# Nanobody substitutions against an HTH marR-type domain-containing protein

Target, a bacterial HTH marR-type domain-containing protein: MLHKTGTRALDDYEITTQQWAVLGALTRPAFAEGVAVGDLAAFLLVTRQNLAGVLQRLEAMDYVERTVDANDNRSRLIRLTPKGRSLWDANMRPVIADYYDAALAGFSTEDRIHMIHYLDKMLTNFKALDPEASARHEEEVRAAAPAPTPRVRRVPSPRR

Starting nanobody binder, numbered sequentially along the chain: QVQLVESGGGLVQAGGSLRLSCAASGSTFIFAVMGWYRQAPGKQREVVATSSRKGRTYYADSVKGRFTISRDNDKNTVDLQMNNLKPEDTADYYCRAALMDSEGNVRFYWGQGTQVTVSS

Predicted structure:
């Protein structure tokens, strides 16, 4: 359904928010050598079917590629192409940085450290309530860079 | 209707300098990103340099230290100062602007290009 218009000429690029979320996820160090589709879908909290459509379009535009898993030559891993990395670095990364500069105006480095501590305290409380959910969140924090990447703009709210 | 008009291309000796300029018209919006791309004969189009609305820059490794991008949001222009030019910098240079909507979707606009030839 979502792939009805999935093939476009190379010079007529339009990048959707869903495509940016996939590209952003693939920039993570944990995914640098590639990631299985199921793991990527789990990270993005989307279905494999939904992700497959977005990946098909990104692959058609040469922003992502499939490679052979070094540990299992029957498996395919998804990773950024050099073209996809350039798109992100030249366009989205500086835009995200501008957005965070505005959102964090008035926050010192110390403020940002305290914010991490506050979130860690919340995680500790969640562990006391639901160890399985807490374990999943700890894995996300360890795998993520200290500065969060806006993967998807889900709410066009004045406050975020 | 958004239009991007490049100027400043031409023929220059190796080691020389050129300044490319791009002016956007037909829009009152400030573009999320403006920048320069190039395409040499027989090669894929590649990014050279970009500038975000707040002046954050990106440079391809091949041009770092030699090229400087600057942007004027009031005039809706983006310039590329190219110093210490090399024959491998010979290409068609294209201005590109990125317009981002409120949902984060991006549309790109391209200029017609300006030729830069660097003779050895």
């Amino acid at each position: 359904m979502l792939h009805k218009t999935g093939t476009r000429a190379l010079d007529d690029y339009e990048i959707t928010t869903q495509q940016w979320a996939v590209l952003g996820a693939l920039t993570r160090p944990a995914f640098a050598e590639g990631v299985a589709v199921g793991d990527l879908a789990a990270f993005l909290l989307v279905t494999r079917q939904n992700l497959a459509g977005v990946l098909q379009r990104l692959e058609a535009m040469d922003y992502v590629e499939r490679t052979v898993d070094a540990n299992d030559n029957r498996s395919r891993l998804i990773r950024l192409t050099p073209k996809g990395r350039s798109l992100w670095d030249a366009n989205m990364r500086p835009v995200i940085a501008d957005y965070y500069d505005a959102a964090l105006a008035g926050f010192s480095t110390e403020d940002r450290i305290h914010m991490i501590h506050y979130l860690d305290k919340m995680l500790t409380n969640f562990k006391a309530l639901d160890p399985e959910a807490s374990a999943r969140h700890e894995e996300e924090v360890r795998a993520a860079a200290p500065a969060p990447t806006p993967r998807v703009r889900r709410v066009p709210s004045p406050r975020r | 209707q958004v239009q991007l008009v490049e100027s400043g291309g031409g023929l220059v000796q190796a080691g020389g300098s050129l300044r490319l300029s791009c002016a956007a018209s037909g829009s009152t919006f400030i573009f999320a990103v403006m920048g320069w791309y190039r395409q040499a004969p027989g090669k894929q189009r590649e990014v050279v340099a970009t500038s975000s609305r707040k002046g954050r820059t990106y440079y391809a490794d091949s041009v770092k230290g030699r090229f400087t991008i600057s942007r004027d949001n009031d005039k809706n222009t983006v310039d590329l100062q190219m110093n210490n030019l090399k024959p491998e910098d010979t290409a068609d240079y294209y201005c590109r602007a990125a317009l981002m909507d409120s949902e984060g979707n991006v549309r790109f606009y391209w200029g017609q290009g300006t030729q830069v030839t660097v003779s050895s």

All structures and binding effects here are computed predictions, not experimental measurements.

## 1. Positions 50 and 53

Changing T to S at position 50 and R to K at position 53, both in the binder's CDR2, leaves predicted affinity about the same. Like threonine, S50 rests against target A90 and hydrogen-bonds to its backbone, so the methyl group seems dispensable. Either basic residue at 53 only grazes target D98. The starting design remains the parent.

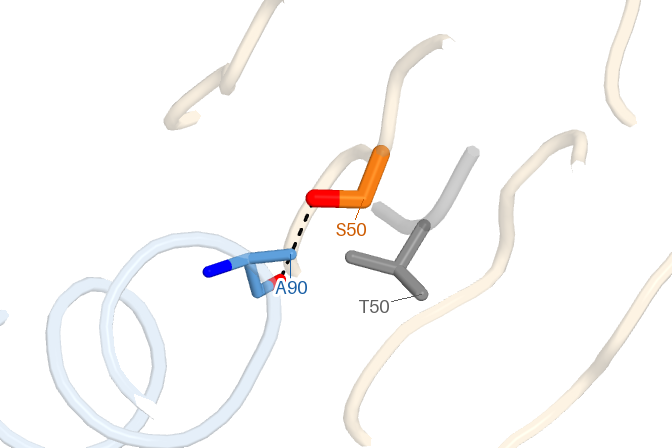
T to S at position 50 beside target A90, with the old side chain gray, the new one orange and target residues blue. These views use one predicted model apiece and draw its polar contacts as dashes; some don't hold up in repeat predictions, and the text doesn't count them.

## 2. Positions 33 and 58

With V to E at position 33 (CDR1) and Y to W at position 58 (CDR2), the mutant is predicted to bind about as well as the parent. V33 lies against target N91, and Y58 against target D89 and A90. The mutant docks differently, and neither replacement keeps a steady contact. These losses do not explain the level outcome, and neither substitution is kept.

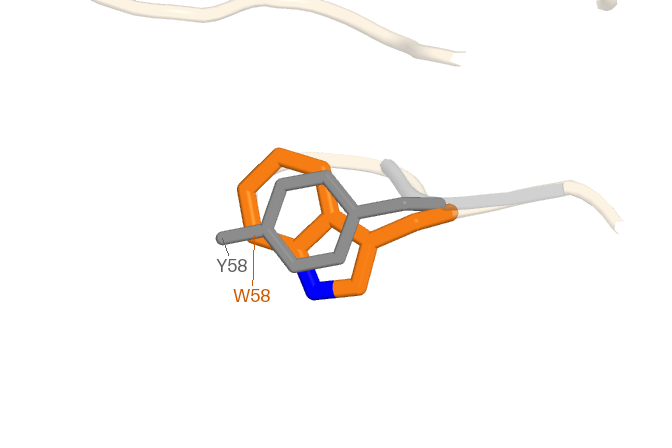
Y to W at position 58, with the parent overlaid on the new pose and no target residue near enough to draw.

## 3. Position 104

G to L at position 104, in CDR3, gives a better predicted binder. The backbone keeps its hydrogen bond to target W20 and adds one to T17, while leucine packs against target T17 and Y99. As the pose shifts, binder V33 leaves target N91, A32 meets target V95, and F108 forms a backbone hydrogen bond with target Y13. Leucine plausibly covers surface that glycine cannot reach. This mutant becomes the parent.

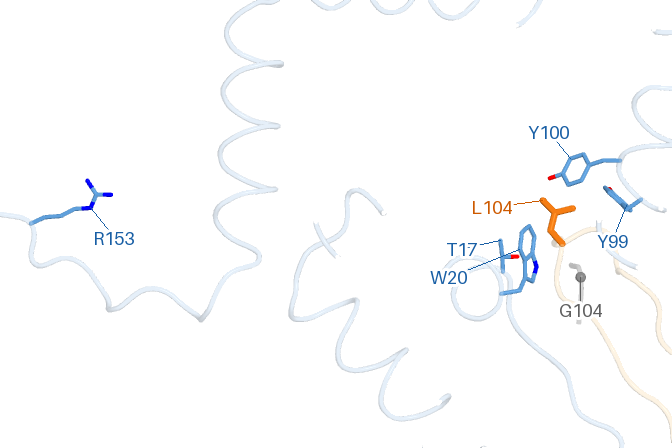
G to L at position 104, with target T17, W20, Y99, Y100 and R153.

## 4. Position 107

Predicted affinity falls sharply with R to Y at position 107, in CDR3. Arginine only brushes target Y13 and E14, and tyrosine brushes K4 and Y13. The pose shifts, restoring binder V33 to target N91 but separating L104 from target Y99. Such light contacts hardly account for the drop, though losing positive charge near E14 may contribute. R107 stays.

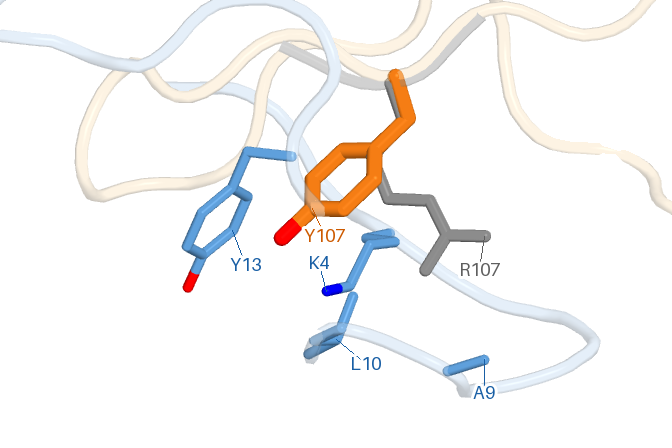
R to Y at position 107 near target K4, A9, L10 and Y13, with the parent overlaid on the new pose.

## 5. Position 108

F to V at position 108, in CDR3, is predicted to destabilize the complex. The phenylalanine ring packs among target Y13, I15, L87, N91 and M92, a largely hydrophobic patch between strand and helix. Valine keeps the backbone hydrogen bond and packing with Y13 alone, and appears too short to reach the rest. The parent is unchanged.

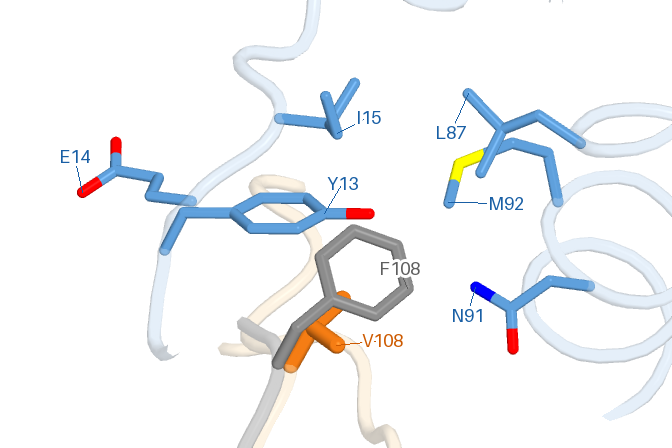
F to V at position 108, with target Y13, E14, I15, L87, N91 and M92.

## 6. Position 108

F to Q at position 108 makes a poorer predicted binder. Glutamine holds on to target Y13 and hydrogen-bonds to the backbone of target D12, but gives up I15, L87, N91 and M92. Binder R96 gains contact with target N91, and N105 with target E14. As with valine, the lost ring packing is the likely cost, and F108 is retained.

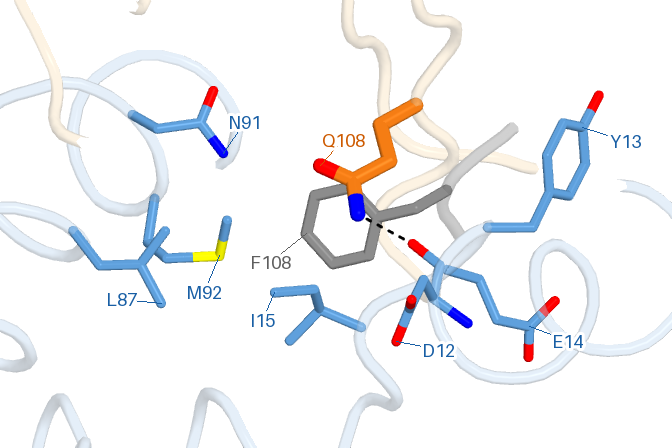
F to Q at position 108, with target D12 through I15, L87, N91 and M92.

## 7. Position 105

The mutant with N to E at position 105, in CDR3, is predicted to bind much worse. Asparagine packs against target T16 and hydrogen-bonds to T17. Glutamate keeps the packing, loses those bonds and brings negative charge close to target E14. Repulsion probably contributes, despite a new salt bridge from binder R107 to E14. The substitution is dropped.

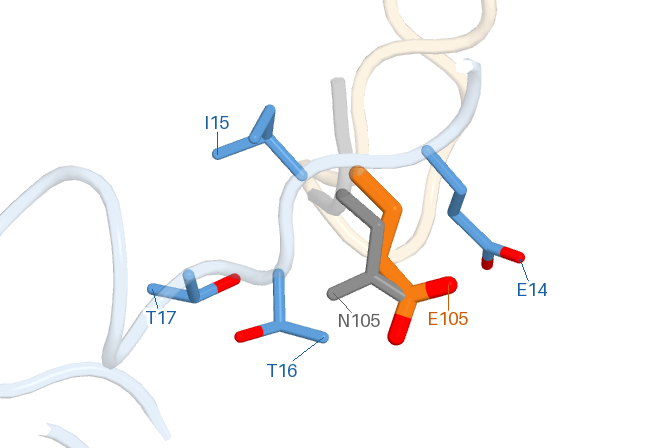
N to E at position 105, with target E14, I15, T16 and T17.

## 8. Position 32

A to M at position 32, in CDR1, has little effect on predicted affinity. Alanine touches target V95 and D98, whereas methionine touches V95 and Y99. The longer side chain seems merely to exchange neighbours along the helix, and the parent keeps A32.

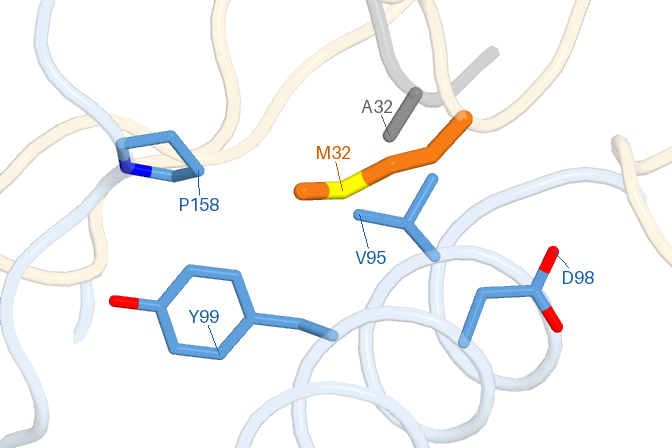
A to M at position 32, with target V95, D98, Y99 and P158.

## 9. Positions 58 and 100

Together, Y to D at position 58 (CDR2) and M to Y at position 100 (CDR3) are predicted to destabilize the complex. D58 loses the tyrosine's contacts with target D89 and A90. M100 packs against target W20, V95, I96 and Y99, while its replacement trades W20 and I96 for packing on D98 and hydrogen bonds to D98 and Y99. The pose shifts, and binder T50 leaves target A90. Either substitution could be responsible, and neither is kept.

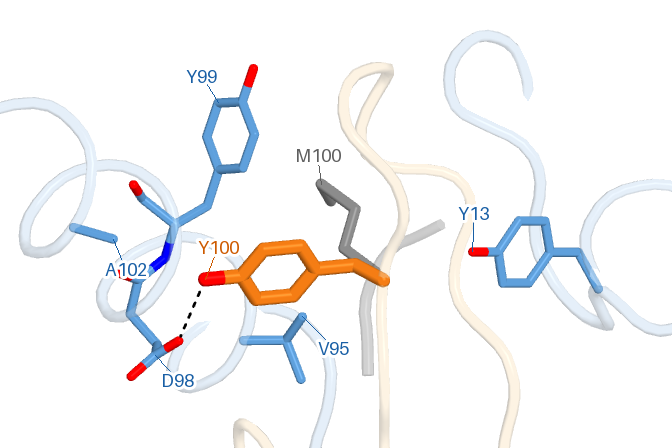
M to Y at position 100 near target Y13, V95, D98, Y99 and A102, with the parent overlaid on the new pose.

## 10. Positions 53 and 105

With R to K at position 53 (CDR2) and N to S at position 105 (CDR3), predicted affinity rises. Residue 53 exchanges a salt bridge with target D98 for a hydrogen bond from its own backbone. S105 leaves target T16 and T17 to pack against and hydrogen-bond with E14, where a small neutral hydroxyl plausibly suits the acid. Binder A32 loses target V95, but F31 settles on target D98, Y99 and A102. Their separate contributions are unresolved, and both substitutions enter the parent.

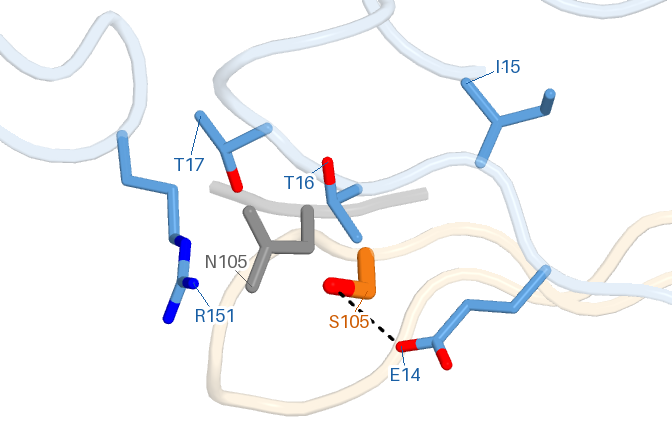
N to S at position 105, with target E14, I15, T16, T17 and R151.

## 11. Positions 104 and 105

Reverting L to G at position 104 and S to N at position 105 yields a poorer predicted binder. G104 loses the backbone bonds to target T17 and W20 and the packing on Y99. N105 leaves target E14 for Y13, T16 and T17, and binder F31 loses its contacts as the pose shifts. K53 alone thus appears insufficient to hold the gains, and the parent keeps L104 and S105.

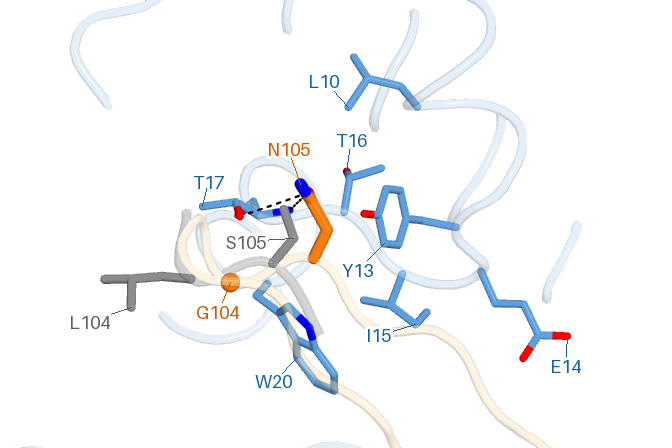
L to G at position 104 and S to N at position 105, with target L10, Y13 through T17, and W20.

## 12. Positions 54 and 103

Combining K to G at position 54 (CDR2) with E to D at position 103 (CDR3) makes predicted affinity fall steeply. Both backbones keep their hydrogen bonds, to target D98 and T17 respectively. However, the lysine's packing on target D98 and D101 disappears, and binder F31 leaves target D98, Y99 and A102. Both losses may weaken the hold on this helix. The pair is discarded.

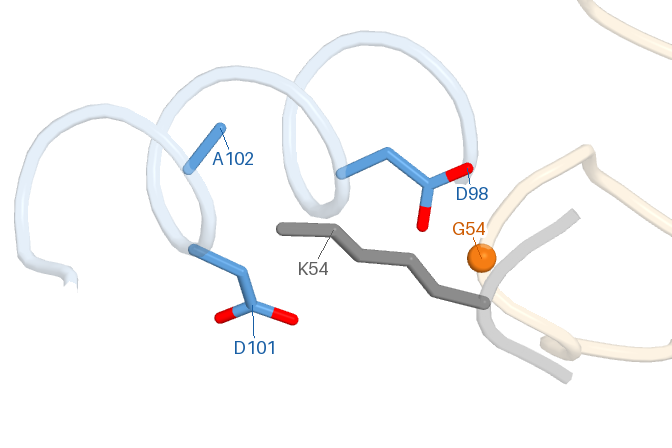
K to G at position 54, with target D98, D101 and A102.

## 13. Positions 31 and 103

F to V at position 31 (CDR1) with E to W at position 103 (CDR3) gives a far poorer predicted binder. Valine keeps none of the ring's contacts with target D98, Y99 and A102, while W103 retains the backbone bond to target T17. The pose shifts, parting binder V33, A98 and M100 from target P94, N91 and I96, respectively. Lost helix packing is a plausible cause, though neither substitution is isolated. The parent stands.

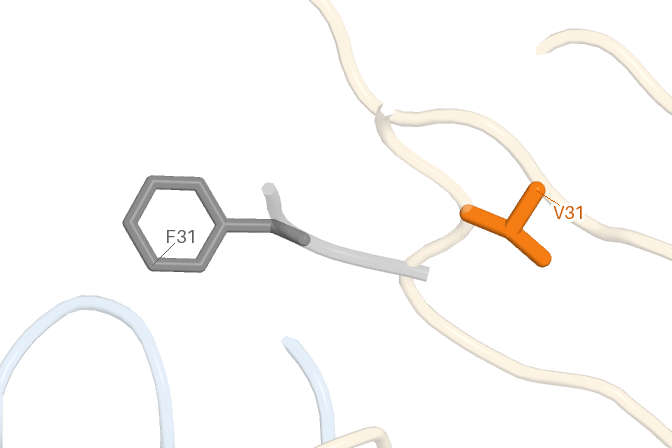
F to V at position 31, with the parent overlaid on the new pose and no target residue near enough to draw.

## 14. Position 54

On its own, K to G at position 54 is predicted to bind worse. The backbone bond to target D98 survives, but packing against target D98 and D101 does not. Lysine's length, and perhaps its positive charge, seem to suit this acidic surface. K54 stays.

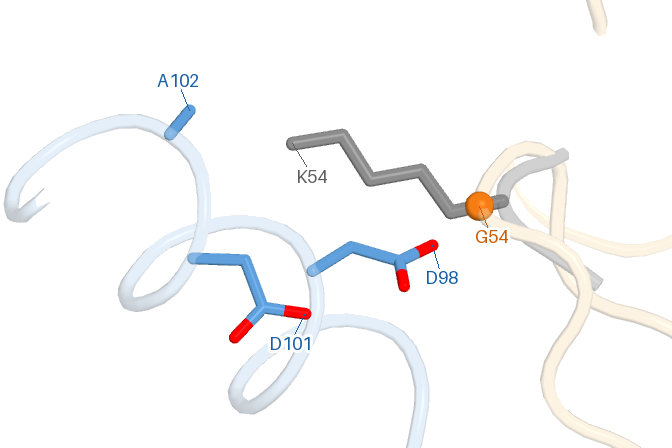
K to G alone at position 54, with target D98, D101 and A102.

## 15. Position 103

Predicted affinity falls with E to D at position 103 alone. The backbone bond to target T17 persists, so local contacts do not explain the result. Elsewhere, binder A32 regains target V95 while F31 loses its packing, suggesting an indirect effect. Each substitution in mutant 12 is therefore unfavorable alone, and the pair more so. E103 is retained.

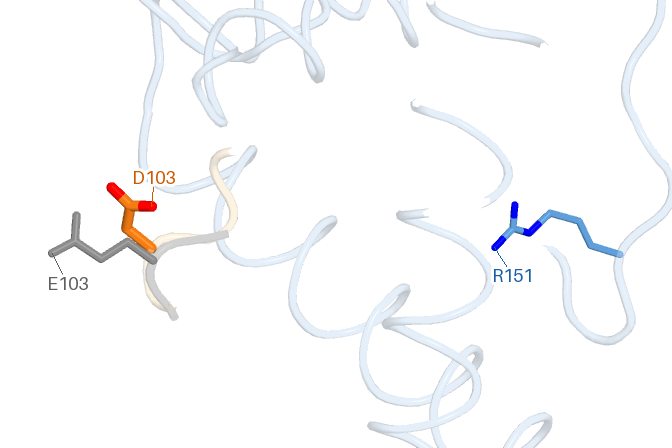
E to D at position 103, with target R151.

## 16. Position 100

M to D at position 100, in CDR3, is predicted to destabilize the complex severely. Methionine packs against target V95, I96 and Y99. With aspartate, no reliable binding arrangement emerges, so its contacts cannot be read. A short, charged side chain is presumably ill suited to this hydrophobic surface, and M100 stays.

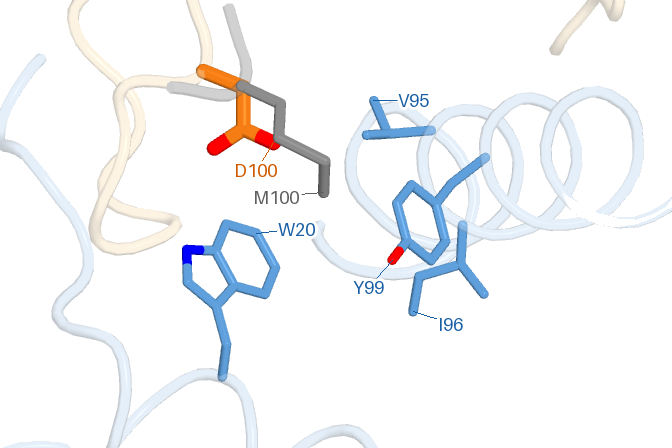
M to D at position 100, with target W20, V95, I96 and Y99.

## What the target favors

The best design is mutant 10, a better predicted binder than the start, with a confidently modelled interface. It carries R to K at position 53, G to L at position 104 and N to S at position 105.

Final sequence: QVQLVESGGGLVQAGGSLRLSCAASGSTFIFAVMGWYRQAPGKQREVVATSSKKGRTYYADSVKGRFTISRDNDKNTVDLQMNNLKPEDTADYYCRAALMDSELSVRFYWGQGTQVTVSS

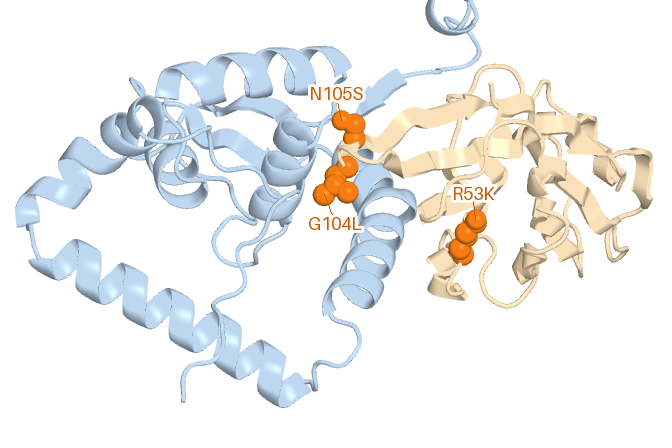
The final complex, with the target pale blue, the binder pale orange and side chains that differ from the start as orange spheres.

The predictions favor substantial hydrophobic side chains on the binder: F108 against target Y13, I15, L87 and M92, M100 against target V95, I96 and Y99, and L104 against target Y99. F31 covers the same helix, although its contribution is not isolated.

Around the target's acids, they favor basic or neutral polar partners. Binder K54 and R56 meet target D98 and D101, while S105 and R107 meet target E14. The backbones of binder V106 and F108 pair with the target strand at I15 and Y13. Binder positions 32, 50 and 53 appear tolerant of the changes tried.

The predictions argue against acids at binder positions 100 and 105, valine or glutamine at 108, tyrosine at 107 and glycine at 54 or 104. They also favor glutamate over aspartate at 103, even though its steady contact is made through the backbone.